# Editing a nanobody against a GIY-YIG domain protein

The target is a GIY-YIG domain-containing protein from Acidobacteria bacterium RIFCSPLOWO2_12_FULL_59_11.

Target sequence: MLTLAKGIGPPSSGIYALYHEEQLVYIGKASKGTTKSKRTLRSRLNEHCTKIDKRQNISCEMMQCRYLVFNSEWWVFAAEYALMAHYRPEWNESGFGSKTPGKGRPGTGRVSRWDDLFPRKP

Starting nanobody, numbered sequentially along the chain: QVQLVESGGGSVQAGGSLRLSCAASGSTSGILVYGWFRQAPGKEREGVAALVVSDGKTYYANSVKGRFTVSLDNAKNTVYLQMNSLKPEDTALYYCAALDARSFLRGLRNYFSYWGQGTQVTVSA

The two are predicted to dock like this:
């Protein structure tokens, strides 16, 4: 199990898991998609690390991660779907990982359970 | 531990059909996804089809969509690949694979996948 940090993971497609306090809290995927895609394991884990470091009561270095590299885009979708359905990780259901405007604009009237646990830094 | 055994491969003329079987045995209750992969000589292994055990959701490579169908008989722990309208380009060694929930949690290695030995499909023009 790896400590979460910028630059962790390969520039490839795959599935990853995030751990906080030794609990599985999030399952996500990275698939390359179109030419605009920066959806590699590295880029996705970087995005999460950046998001977490903007919050109170948590930091990127308090997180652990695991990942599996998949070469097939559609297999990544099937595996992520099935793993999320099986484990139901709390952060998948509490607003973490969303890229909605509320994530980049505080005060949009949408406060997820994740946002309540980990408020933005002043 | 899970064992996967493929069968049903063979030689067929273009336009024909074959049905591959993959019998799963052992600790199969933890399997979340069954998949079919293939590898032609000189090419990288590619995914063909996948089935999610919990709800039967299926996924296909674009090259086989509309021609191949993956299905599961839960009672027999057997996954099938029905291959219709076969083309010479479908010639390959076909592998069954399974994603196990427990293997995913154990590490970043290939613990989540079990693989069969493969069954050869040859499609002549």
């Amino acid at each position: 199990m790896l400590t979460l940090a910028k630059g962790i993971g390969p520039p490839s497609s795959g599935i990853y898991a995030l751990y906080h306090e030794e609990q599985l809290v999030y399952i996500g995927k990275a698939s390359k998609g179109t030419t605009k895609s920066k959806r590699t394991l590295r880029s996705r884990l970087n995005e999460h690390c950046t998001k977490i470091d903007k919050r109170q009561n948590i930091s990127c270095e308090m997180m652990q991660c695991r990942y599996l590299v998949f070469n097939s885009e559609w297999w990544v979708f099937a595996a992520e779907y099935a793993l999320m359905a099986h484990y139901r990780p709390e952060w998948n259901e509490s607003g973490f990982g969303s890229k909605t405007p509320g994530k980049g604009r505080p005060g949009t009237g949408r406060v997820s359970r994740w946002d309540d646990l980990f408020p933005r830094k002043p | 531990q899970v064992q996967l055994v493929e069968s049903g491969g063979g030689s067929v003329q273009a336009g024909g059909s074959l049905r591959l079987s993959c019998a799963a045995s052992g600790s199969t209750s933890g399997i979340l996804v069954y998949g079919w992969f293939r590898q032609a000589p000189g090419k990288e292994r590619e995914g063909v089809a996948a089935l999610v055990v919990s709800d039967g959701k299926t996924y296909y490579a674009n090259s086989v969509k509309g021609r191949f169908t993956v299905s599961l008989d839960n009672a027999k722990n057997t996954v099938y690949l029905q291959m219709n309208s076969l083309k010479p380009e479908d010639t390959a060694l076909y592998y069954c694979a399974a994603l196990d929930a427990r293997s995913f949690l154990r590490g970043l290695r290939n613990y989540f996948s079990y693989w069969g030995q493969g069954t050869q499909v040859t499609v002549s023009a």

All structures and binding outcomes here are computational predictions, and none comes from an assay.

## CDR3 at the target's helical face

Round 1 makes the CDR3 edit A101L, which is predicted to improve binding. The alanine lies against target Y87 and hydrogen-bonds to it through the backbone. Leucine instead reaches target A79 and L83, probably covering a nonpolar patch that a methyl group cannot. Binder F37 also picks up target W74, and this becomes the working design.

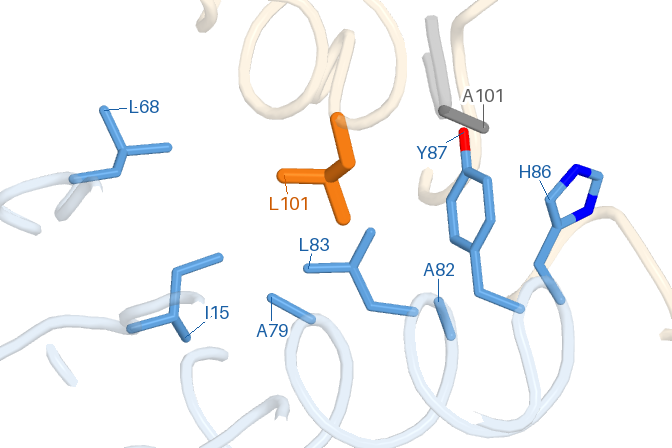
A101L near target A79, L83 and Y87, with the old side chain gray, the new one orange and target residues blue. In every panel, a dashed line is a polar contact in that particular model; some don't hold up in repeat predictions, and the text doesn't count them.

Round 2 tries L99F, and predicted affinity is far lower. Leucine rests on target F70 and W75, whereas phenylalanine shifts to A79 and L83, the patch binder L101 already uses. Binder A97 loses target W75 too, suggesting that the ring disturbs the surrounding fit. L99 stays.

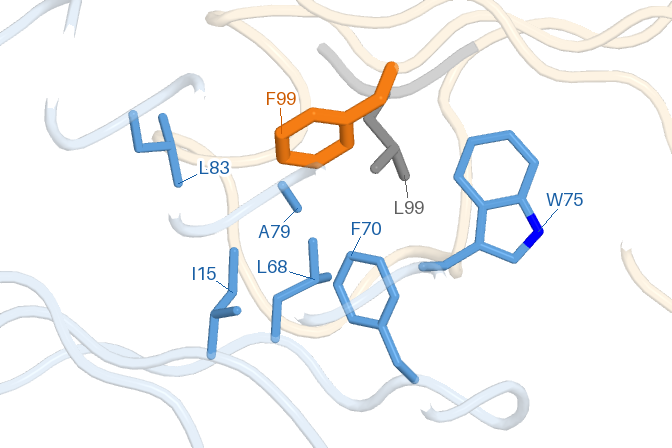
L99F with target F70, W75, A79 and L83.

In round 3, L101Y is strongly disfavored by the calculation. Tyrosine leaves target A79 and L83 for H86 and Y87, and binder F37 loses target W74. A backbone hydrogen bond to target Y87 apparently cannot replace the lost packing, so leucine remains.

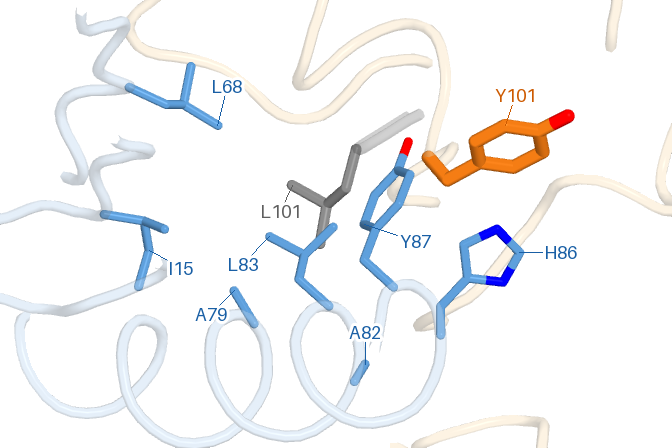
L101Y with target A79, L83, H86 and Y87.

## CDR3 between the target's strands and helix

Round 4 brings L105I, which is expected to help and joins the working design. Both isomers touch target L24, L83 and Y87 and make a backbone hydrogen bond to Y19. The contacts don't explain the gain, though isoleucine's branching may fit the site more closely.

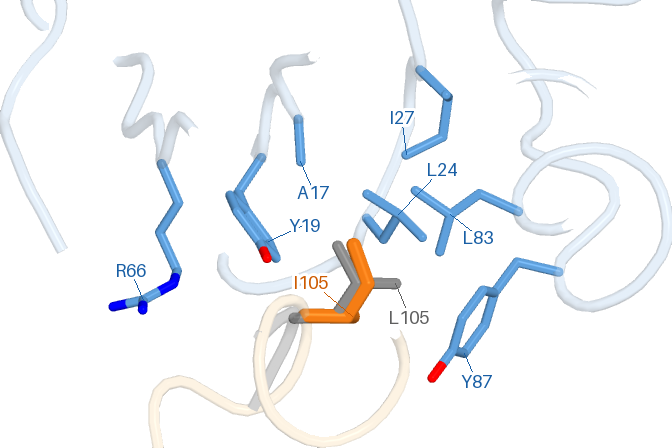
L105I among target Y19, L24, L83 and Y87.

With F104L in round 5, predicted affinity is lower. Phenylalanine spans target strand residues I15, A17, R66, Y67 and L68 and reaches the helix at L83. Leucine keeps the strand contacts and adds Y16, but misses L83, and its backbone hydrogen bond moves from target R66 to Y19. The broader ring probably fills this space better and is retained.

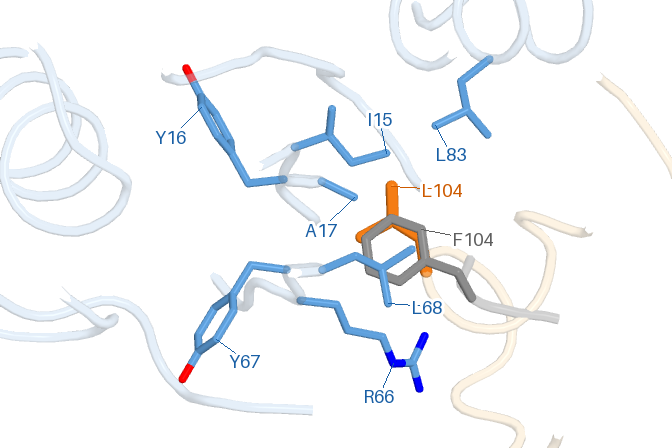
F104L with target I15, A17, R66, L68 and L83.

Round 6 tests L101I, which is predicted to impair binding severely and is dropped. Isoleucine sits on target H86 and Y87 instead of A79 and L83, and binder F37 again loses target W74. It is the same size as leucine and similarly hydrophobic, so shape seems to matter here.

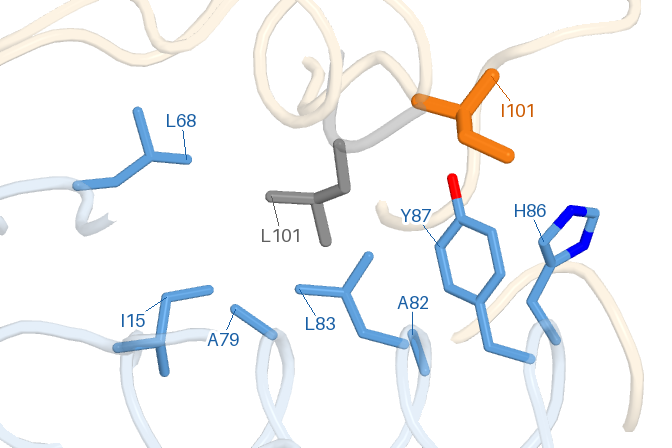
L101I with target A79, L83, H86 and Y87.

Round 7 combines Y59W/L101F/I105V, a set expected to hurt badly. In CDR2, tryptophan extends the tyrosine's contact with target A78 to W74, F77 and Y81. However, binder F101 abandons target A79 and L83 for H86, while V105 only grazes target R66 and Y87. The CDR3 losses are plausible causes, but no edit can be singled out, and none is kept.

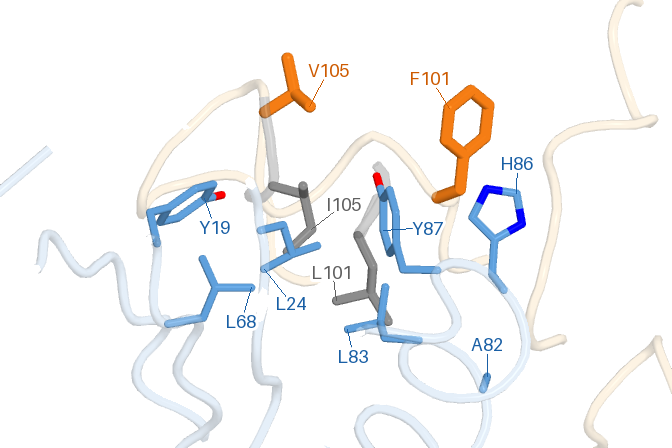
I105V and L101F near target Y19, L24, L83, H86 and Y87.

## The CDR2 tip and the length of CDR3

S54R, in round 8, leaves predicted affinity about the same. Serine only brushes target A85, while arginine lies against it and hydrogen-bonds to its backbone. The cost of fixing a flexible side chain in place may offset that bond. The working design keeps serine.

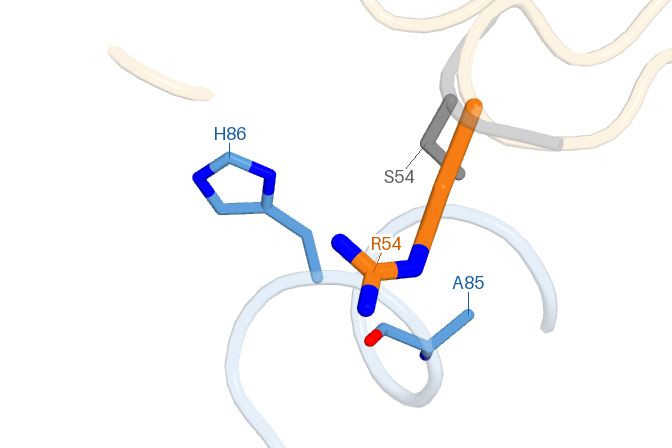
S54R beside target A85 and H86.

The calculation is largely indifferent to F112A in round 9. Alanine still touches target L68, as the ring does. Binder R102 and N110 gain hydrogen bonds to target H86 and R66, respectively, while binder F104 loses target I15 and L83, and these changes may cancel. The edit is not adopted.

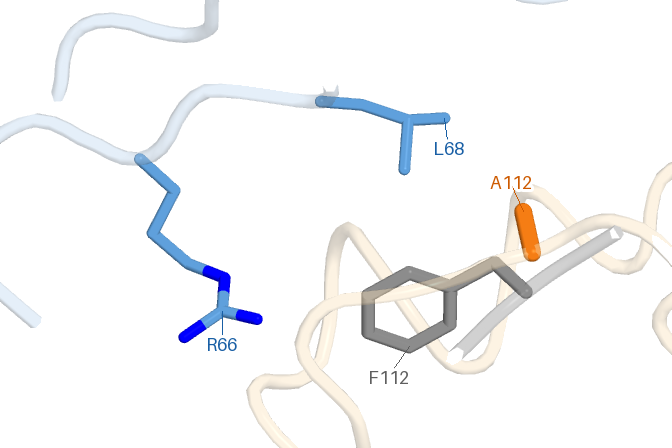
F112A beside target R66 and L68.

Round 10 tries F112K, with essentially no change in predicted affinity. Lysine makes no lasting contact, and binder Y111 takes over target L68. Position 112 therefore seems not to need its ring, although F112 stays.

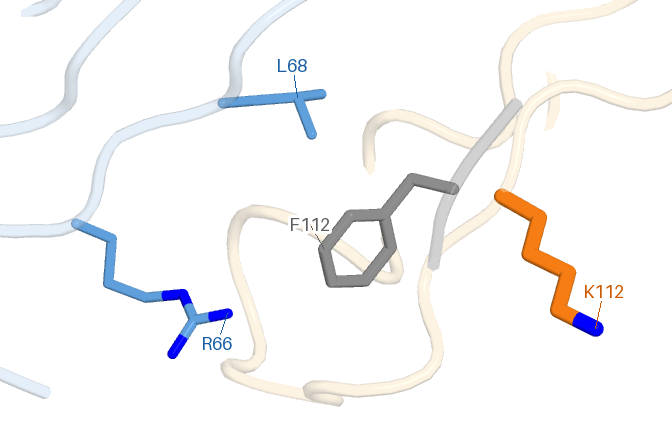
F112K near target R66 and L68.

Round 11 reverts an earlier edit with L101A, and the calculation disfavors it heavily. Alanine loses target A79 and makes only glancing contact with L83 and Y87, and the contact between binder F37 and target W74 disappears. Leucine is kept, its reach apparently helping to seat the wider interface.

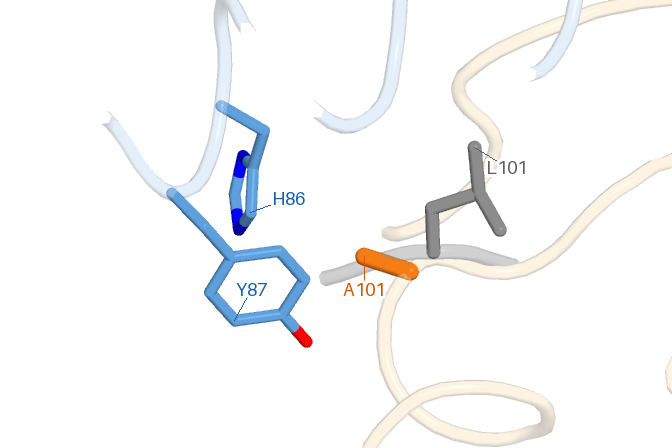
L101A near target H86 and Y87, with the old binder laid onto the new pose.

In round 12, R106S is expected to make little difference. Neither arginine nor serine holds a consistent contact with the target, which probably explains why removing the charge matters so little. The working design is unchanged.

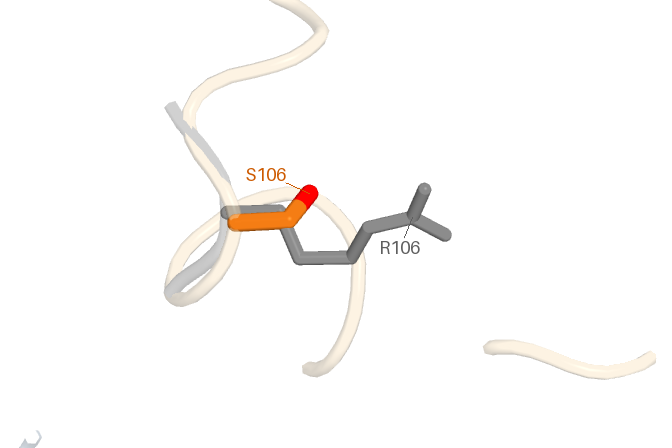
R106S, with no target residue close enough to be drawn.

## CDR2 and CDR3 along the helical face

Round 13 makes V52Y/S54T/Y59I, and predicted affinity is higher. Tyrosine keeps the valine's contacts with target Y81 and A82 and adds A78. Threonine touches and hydrogen-bonds to target H86, where serine only skims A85. Isoleucine at 59 trades target A78 for W74 and F77. CDR2 seems to cover the helical face more fully, though the individual contributions are unknown. All three enter the working design.

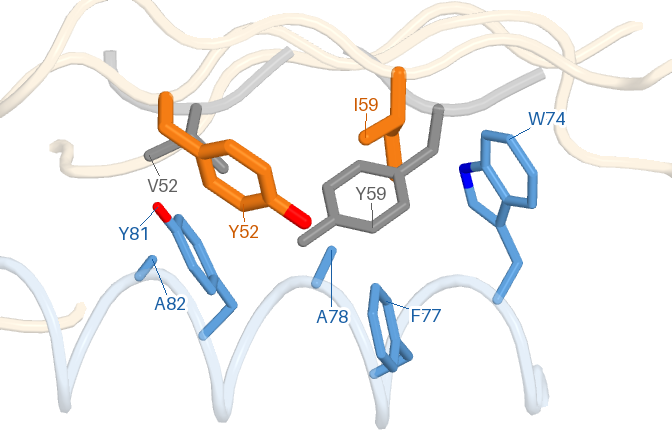
V52Y and Y59I against target W74, F77, A78, Y81 and A82.

Round 14 applies I59Y/R102D/R106S, which is predicted to impair binding. Tyrosine at 59 keeps target W74 but loses F77. Aspartate at 102 gives up the arginine's packing on target H86 for a hydrogen bond to Y87, and position 106 still has no stable contact. R106S alone was neutral on an earlier design, so the other two edits are likelier causes. The set is discarded.

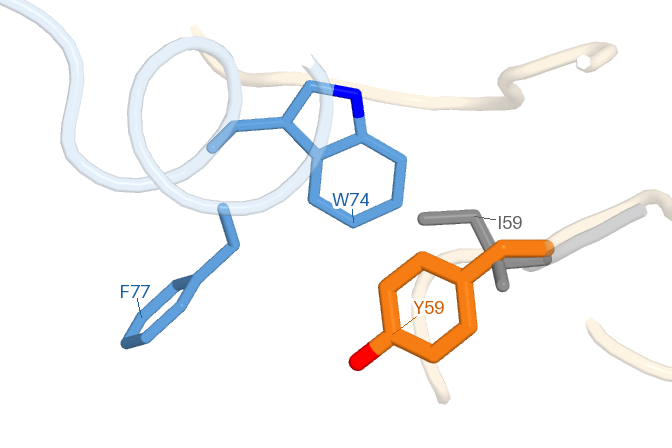
I59Y beside target W74 and F77.

Round 15 restores three starting residues with Y52V/L101A/I105L, and predicted affinity falls sharply. Valine loses target A78, alanine hardly reaches target L83, and leucine at 105 keeps only target Y87. Binder T54 also loses its hydrogen bond to target H86. Round 11 suggests that L101A could account for much of this, but the edits are not separated here. The working design stands.

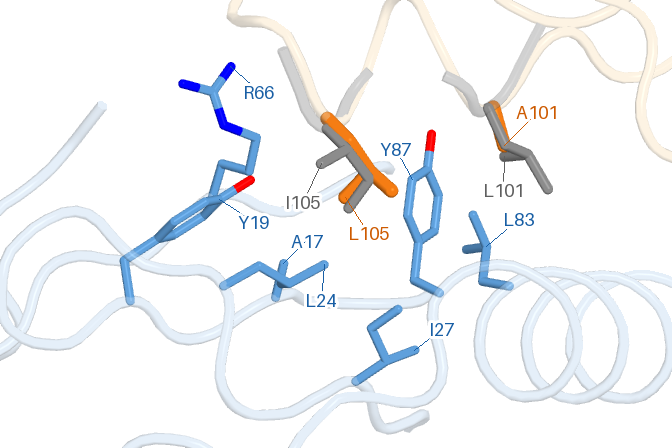
I105L and L101A near target Y19, L24, L83 and Y87.

In round 16, I105E is expected to hurt a great deal. Glutamate touches and hydrogen-bonds to target Y87, but loses L24, L83 and the backbone bond to Y19. A carboxylate is costly to remove from water and probably suits this hydrophobic site poorly. Isoleucine stays.

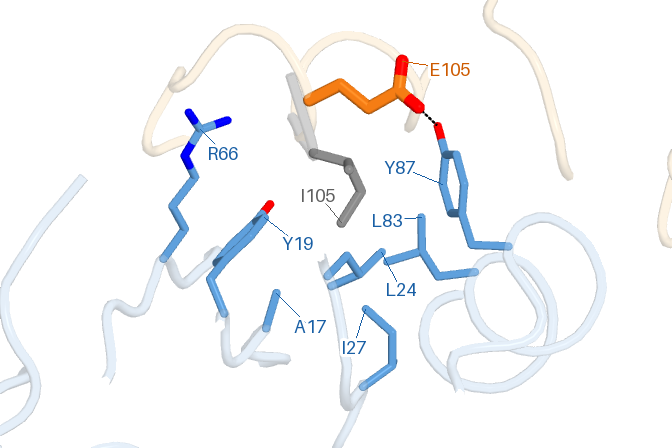
I105E among target Y19, L24, L83 and Y87.

## What the target asks of a binder

The best design overall is the one from round 13, carrying V52Y/S54T/Y59I/A101L/L105I. Its predicted affinity is far higher than that of the starting nanobody, and its interface is modelled with confidence.

Final sequence: QVQLVESGGGSVQAGGSLRLSCAASGSTSGILVYGWFRQAPGKEREGVAALYVTDGKTIYANSVKGRFTVSLDNAKNTVYLQMNSLKPEDTALYYCAALDLRSFIRGLRNYFSYWGQGTQVTVSA

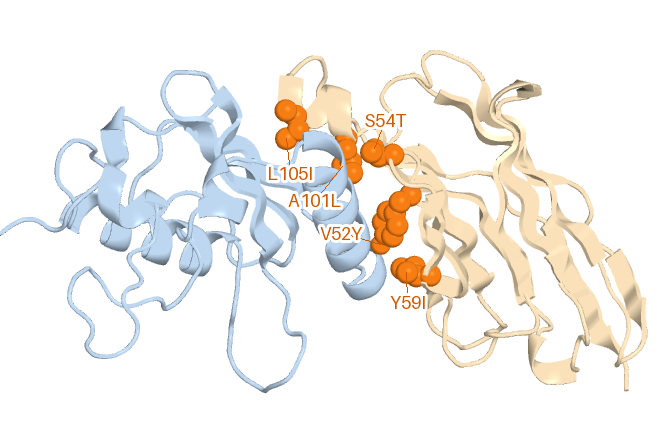
The final complex, with the target pale blue, the binder pale orange and side chains that differ from the start as orange spheres.

The predictions favor a hydrophobic CDR3 with particular side-chain shapes. Binder position 101 prefers leucine on target A79 and L83, over alanine, isoleucine or tyrosine. Position 99 prefers leucine to phenylalanine against target F70 and W75. Position 104 favors phenylalanine spanning the strands and helix, and position 105 favors isoleucine among target L24, L83 and Y87.

In CDR2, the calculation favors Y52, T54 and I59 as a group, covering the target's helical face from W74 to H86. Framework F37 rests on target W74 and W75, and loses W74 in several strongly disfavored variants. Binder positions 106 and 112 tolerate the substitutions tried.

The predictions argue against aromatic rings at binder positions 99 and 101, shrinking 101 or 104, and placing an acid at 105. Above all, they disfavor trading well-fitted nonpolar packing for a single hydrogen bond.